The binder covers a patch near the N terminus of endoribonuclease L-PSP from Pyricularia, where a strand runs through a loop into a helix, with another loop and another helix close by. This surface mixes charged and polar side chains with aromatic rings and exposed backbone. The binder is a 116-residue nanobody, and both chains are numbered sequentially rather than by an antibody scheme. Every structure and every verdict on binding here comes from computation, not from experiment.

Target sequence: MSSPKFFTYSGFGQKLSDDANYSQSVRLGNEIKTSGQGGWDTQTGKISEKYEEELDQAFDNLDVALKDAGGKGLEQVYKVNMYLTIEMTEEVFGQTAAVLKKRFPNHRPLLTVVGVTTLAFPEMHVEIEVSAYDPK

Starting nanobody: EVKLVESGGGLVQPGGSLRLSCAASGSDSNLLLMGWYRQTPGKQRDLVADIYSDGRPFYGDSVKGRFTISRDNTKNTVYLQMNSLKPEDTAVYYCYGRNADADKYWGQGTQVTVSS

Predicted complex (target, then binder):
Amino acid sequence: MSSPKFFTYSGFGQKLSDDANYSQSVRLGNEIKTSGQGGWDTQTGKISEKYEEELDQAFDNLDVALKDAGGKGLEQVYKVNMYLTIEMTEEVFGQTAAVLKKRFPNHRPLLTVVGVTTLAFPEMHVEIEVSAYDPK
Amino acid sequence: EVKLVESGGGLVQPGGSLRLSCAASGSDSNLLLMGWYRQTPGKQRDLVADIYSDGRPFYGDSVKGRFTISRDNTKNTVYLQMNSLKPEDTAVYYCYGRNADADKYWGQGTQVTVSS
């Protein structure tokens, strides 16, 4: 078994690694796993106040983290874990489903969505971690 | 084994421009991330800018808006266009690369000096 290879994308990802002593993704042979990604802009760290924009940015950040580890991005994701601090109303459910359909147009990964009391930053309303299969 | 070779350093007046180049060669020279760090005497290397093979760039705060990073994947070469140079940009500039196995490579460095 090859040793885990850890990666941290530039910008806000590197800042988080420096401040909180963790990595953004890991490659374990044919698998890539990410740390939870919030909706932060990777250059500035700013998080939109609009849930849909925050959610969409979090998926962009997942794509970045997967590619940073040598993967092809979201197309290789087989499992999605989402953590929300907002209630799953019909509106939030619909917004979330729309983004999932947009980001996974050619396959349907496993999904768990749960509510939590807090996330790492008070501006965060969603955090997402994924697992991906990148055979090589 | 990957080798990184920088070029384009030199002496320039404040407000001037320089373009740095760094070519990657050798076995497994397909680098996911290429970029530039700089070092002044007595300080650690600071990230200037980097760019992934898909063209996604990142810039350090002190150079954003003045420097532009680009790469030509067919030549395994990264470029740094440095405009509006200031004396504070004086440093040794090191090419940096990283592959999908997290192996890291450094160039020998090229001196950039910004002074009258």

At the outset, the binder's CDR2 hydrogen-bonds to target Ser10 through Asp50 and to target Asp68 through Tyr52. Its Arg56 lies against target Val64, and its Phe58 against target Ser10, Gly11 and Gln43. In CDR3, Arg98 forms a salt bridge with target Asp68 and joins Ala102 in covering target Phe7. Each round makes its swaps in the binder and is compared with the template, the best design so far.

The first round swaps Ala100 to Ser and Asp101 to Lys in CDR3, and the result is inferior by the score. Old and new residues alike only brush the target, position 100 near Phe7, Ala69 and Gly70, and position 101 near Lys5. Placing a positive charge beside that lysine may be unfavorable, though the paired swaps cannot be judged separately.

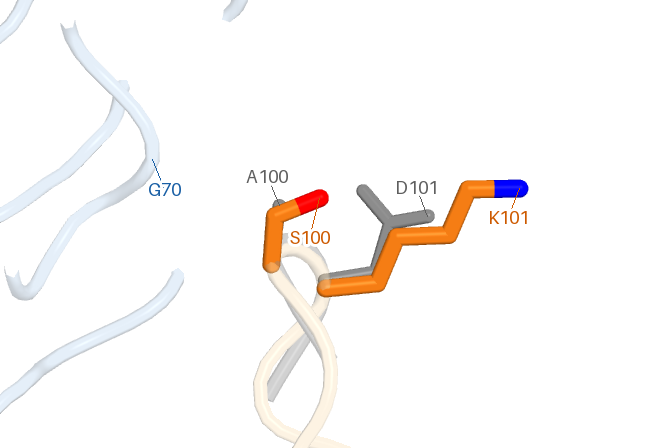
Ala100 to Ser and Asp101 to Lys near target Gly70, with old side chains in gray, new ones in orange and target residues in blue. Dashes in these pictures mark polar contacts in a single prediction; some don't hold up in repeat predictions, and the text doesn't count them.

Ala100 to Phe, tried alone, is also inferior by the score. The ring settles against target Gly70, which alanine only grazes, and binder Asp101 gains a backbone hydrogen bond to target Lys5. These added contacts do not explain the decline.

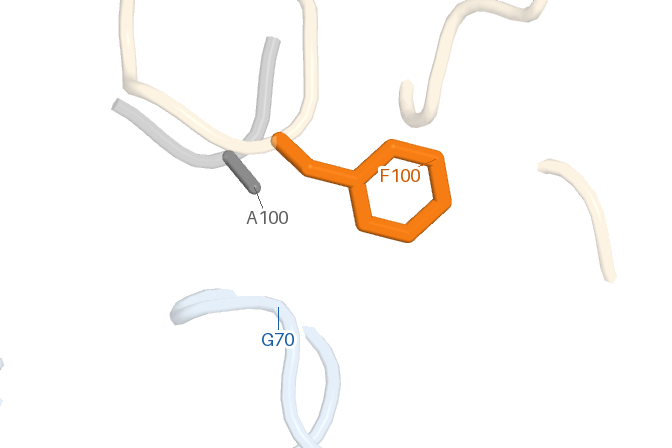
Ala100 to Phe beside target Gly70.

Leu32 to Asp in CDR1, together with Tyr96 to Phe in CDR3, gives a design superior by the score. Position 32 gives up its faint contact with target Lys67, Asp68 and Gly70, while Phe96 just reaches target Gln14, where the tyrosine has no lasting contact.

The larger change is a shift in pose. Framework Tyr37 now rests against target Asp18 and hydrogen-bonds to it, and binder Tyr52 bonds to the backbone of target Ser10. In exchange, Tyr52 loses its packing against target Asp68, Arg56 against Val64, and Phe58 against Ser10. The new seating may account for the gain, but neither swap can take the credit alone. Both enter the template.

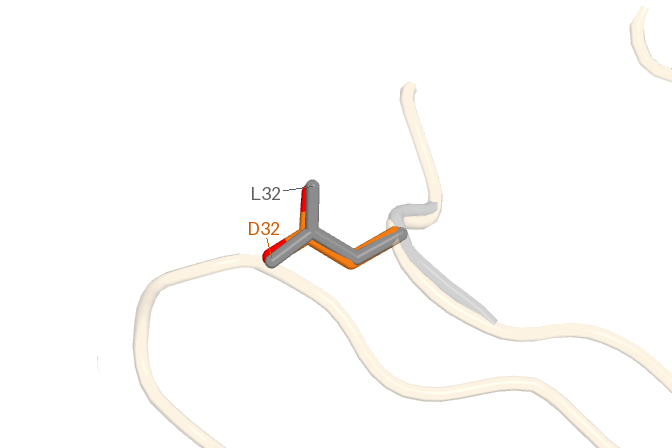
Leu32 to Asp, with the old binder overlaid on the new pose and no target residue near enough to draw.

With Tyr52 to Phe and Pro57 to Tyr in CDR2, the design is far inferior by the score. It has no reliable predicted placement on the target. In the template, Tyr52 lies against target Ser10 and hydrogen-bonds to its backbone and to Asp68, whereas Pro57 only skims target Gln43. Removing the tyrosine hydroxyl is a plausible cause, but so is losing the proline's restraint on the loop.

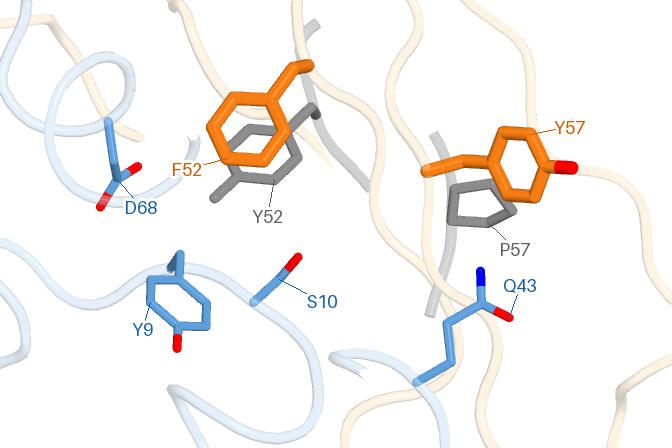
Tyr52 to Phe and Pro57 to Tyr among target Tyr9, Ser10, Gln43 and Asp68.

Phe58 to Leu is far inferior by the score, and again the binder cannot be placed with confidence. The original ring lies against target Gly11 and Gln43. Glycine has no side chain, so its backbone is open to a flat aromatic face. Leucine is also hydrophobic, which suggests that shape matters here more than hydrophobicity alone.

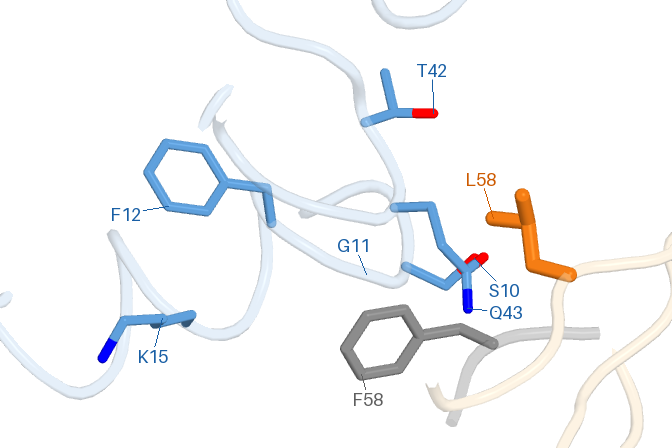
Phe58 to Leu near target Ser10, Gly11 and Gln43.

The next round takes Asp101 to Val and comes out far inferior by the score. In the current pose, the aspartate sits against target Lys5 and forms a salt bridge with it. Valine only brushes Lys5 and Phe7, and binder Arg98 loses its packing against Phe7. The salt bridge need not be the whole story, since a branched, nonpolar residue may suit this polar spot poorly and unsettle the CDR3 loop.

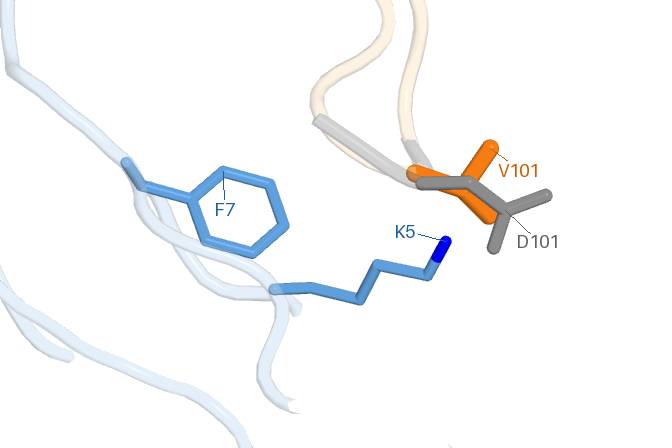
Asp101 to Val beside target Lys5 and Phe7.

Combining Phe58 to Asn with Asp101 to Gly also yields a design far inferior by the score. Asn58 meets target Ser10 instead of Gly11 and Gln43, and Gly101 hardly reaches target Lys5. Binder Tyr52 regains its packing against target Asp68, but Tyr37 lets go of target Asp18, and Arg98 loses a hydrogen bond to the backbone of target Thr8. The interface loosens well beyond the swapped sites, and either swap could be responsible.

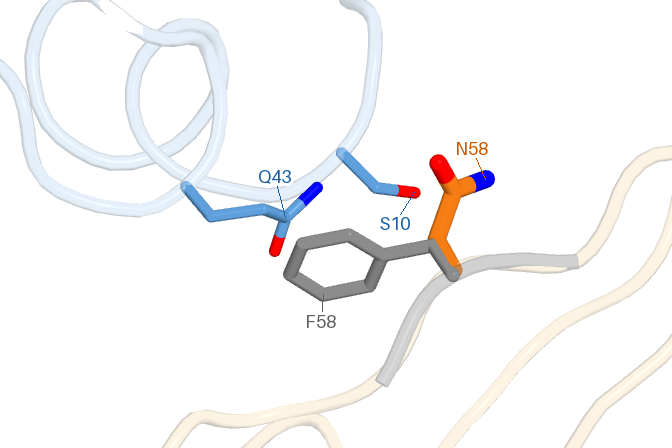
Phe58 to Asn near target Ser10 and Gln43, with the old binder overlaid on the new pose.

By the score, Asp50 to Gln in CDR2 is far inferior, leaving no dependable model of the complex. The template's aspartate nestles against target Ser10 and hydrogen-bonds to both Ser10 and Gln14. Glutamine can form hydrogen bonds too, but it is longer and uncharged, so this site probably favors the compact carboxylate.

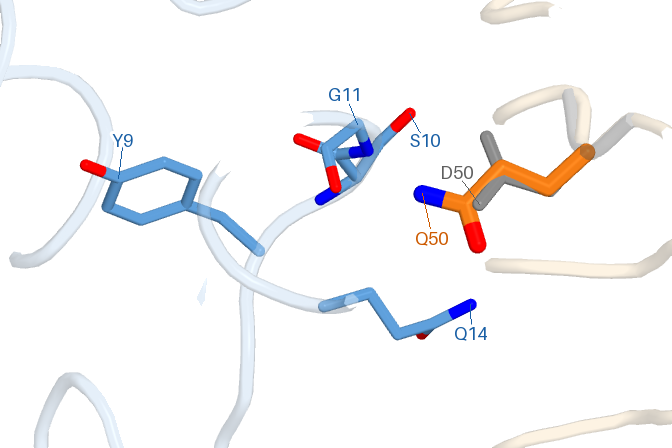
Asp50 to Gln, overlaid on the template's pose, with target Tyr9, Ser10, Gly11 and Gln14.

Phe58 to Ser proves far inferior by the score, and its position on the target is uncertain. A small polar side chain cannot supply the broad face that phenylalanine lays over target Gly11 and Gln43. As with leucine, the missing ring is the likely problem.

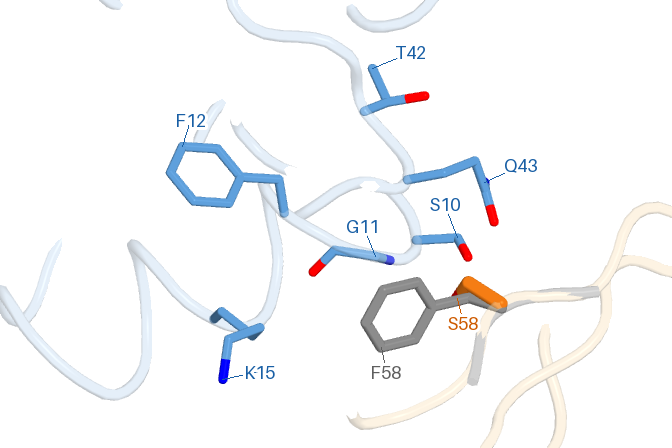
Phe58 to Ser, overlaid on the template's pose, near target Gly11, Phe12 and Gln43.

Swapping Tyr52 to Ser and Ala102 to Phe makes the design far inferior by the score. No convincing pose emerges. Serine keeps a hydroxyl but probably lacks the reach to link target Ser10 and Asp68. Ala102 already sits snugly against target Lys5 and Phe7, so a ring there may crowd the strand. The two effects cannot be separated.

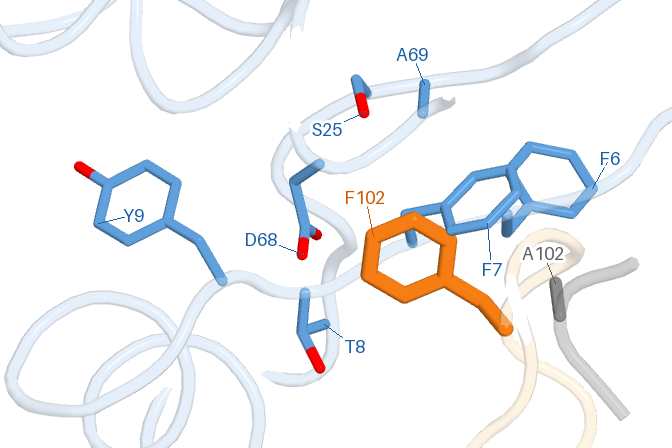
Ala102 to Phe, overlaid on the template's pose, near target Phe6, Phe7, Thr8 and Asp68.

Phe58 to Tyr, paired with Lys104 to Arg in CDR3, is superior by the score. Tyr58 preserves the ring's contact with target Gly11 and Gln43. Where Lys104 only grazes target Thr8, arginine hydrogen-bonds to Thr8 and Gln14, as suits its broad group of hydrogen-bond donors. Those bonds are a plausible source of the gain, although neither swap is tested alone. The template takes both.

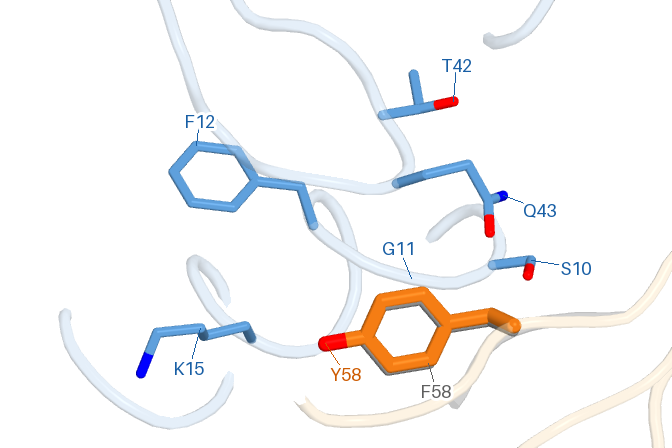
Phe58 to Tyr near target Ser10, Gly11, Phe12 and Gln43.

A round with Tyr52 to Asn and Ala102 to Tyr ends far inferior by the score, without a trustworthy binding pose. Asparagine is polar but likely too short to replace the tyrosine's bonds to target Ser10 and Asp68. Ala102 now fits against target Lys5, Phe6 and Phe7, where a bulky ring may lack room. Again, either swap could explain the result.

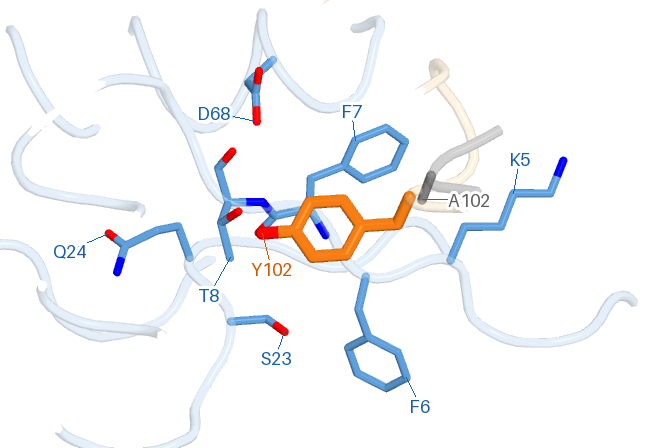
Ala102 to Tyr, overlaid on the template's pose, near target Lys5, Phe6, Phe7 and Thr8.

Asp101 to Glu is about level with the template by the score. In this template the aspartate rests against target Lys5, and the longer glutamate forms a salt bridge with that lysine. The ion pair brings no clear predicted benefit, so Asp101 stays.

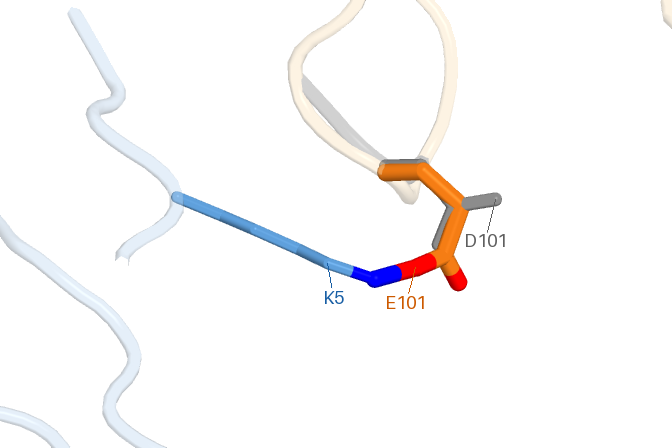
Asp101 to Glu beside target Lys5.

Together, Tyr52 to Arg and Tyr58 to Gly are far inferior by the score, and the prediction no longer settles on a pose. Arginine could in principle pair with target Asp68, but it does not reproduce the tyrosine's rigid shape against Ser10. Glycine leaves no side chain to cover target Gly11 and Gln43. Losing both CDR2 rings probably removes too much support.

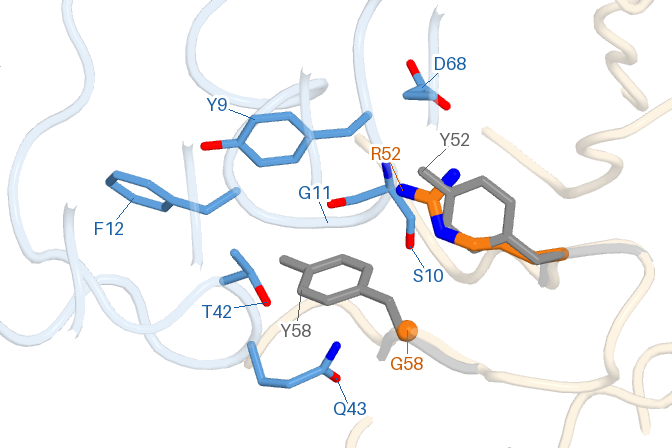
Tyr52 to Arg and Tyr58 to Gly, overlaid on the template's pose, with target Ser10, Gly11, Gln43 and Asp68.

For Leu33 to Gly in CDR1 with Pro57 to Leu, the verdict is far inferior by the score. This variant also lacks a credible placement. Leu33 presses against target Ser10, while Pro57 has only a glancing contact with target Gln43. Glycine may leave a gap at Ser10, and both swaps may make their loops more flexible.

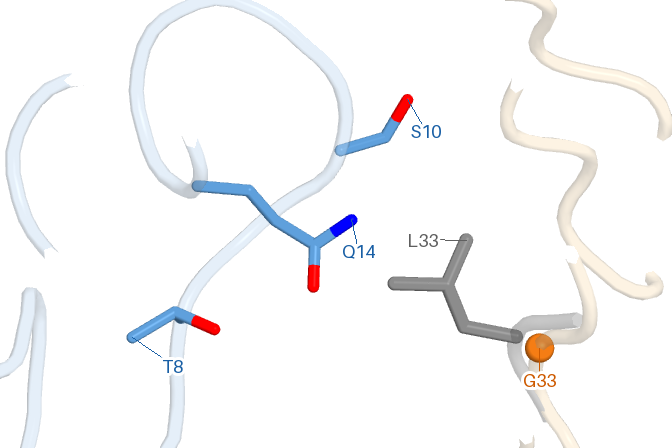
Leu33 to Gly, overlaid on the template's pose, near target Thr8, Ser10 and Gln14.

Asp101 to Gln leaves the score essentially unchanged, and the template keeps its aspartate. Glutamine only brushes target Lys5 and Phe7, where aspartate lies firmly against Lys5. Set beside the glutamate and valine results, this suggests that a polar side chain matters more here than a salt bridge.

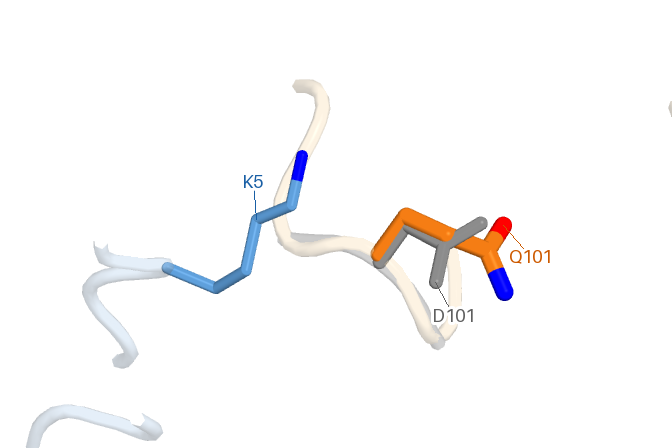
Asp101 to Gln beside target Lys5.

Leu31 to Met in CDR1 is superior by the score and is kept. Neither side chain makes lasting contact with the target, so the contacts offer no explanation. An indirect effect on the loop is possible.

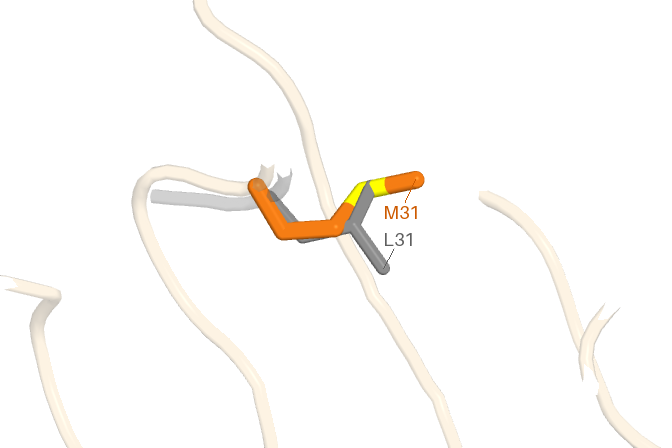
Leu31 to Met, with no target residue near enough to draw.

This design is the best overall. It carries Leu31 to Met, Leu32 to Asp, Phe58 to Tyr, Tyr96 to Phe and Lys104 to Arg. It is far superior to the start by the score, and its interface is predicted with confidence.

Final nanobody: EVKLVESGGGLVQPGGSLRLSCAASGSDSNMDLMGWYRQTPGKQRDLVADIYSDGRPYYGDSVKGRFTISRDNTKNTVYLQMNSLKPEDTAVYYCFGRNADADRYWGQGTQVTVSS

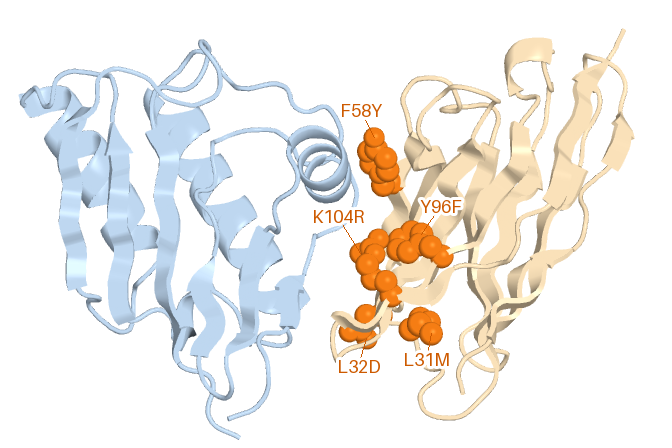
The final complex, with the target in pale blue, the binder in pale orange and the side chains that differ from the start as orange spheres.

The predictions favor a binder that fits closely around the target's Ser10 and Gly11 loop. The clearest preferences, each backed by single swaps, are a short acidic side chain at binder position 50, bonding to target Ser10, Gln14 and the Gly11 backbone, and an aromatic ring at 58, covering Gly11 and Gln43. Binder Tyr52, which links target Ser10 and Asp68, also looks worth keeping, as do Leu33, Pro57 and the small Ala102, though these are only ever changed in pairs.

Around that core, the modelled interface uses binder Arg98 to cover target Phe7, bond to the Thr8 backbone and pair with Asp68. Binder Tyr37 holds target Asp18, while Phe96 and Arg104 meet target Gln14. Beside target Lys5, position 101 accepts an acidic or amide side chain. The predictions argue against valine there, glutamine at 50, a nonaromatic residue at 58, phenylalanine at 100 in the starting pose and, less certainly, large rings at 102.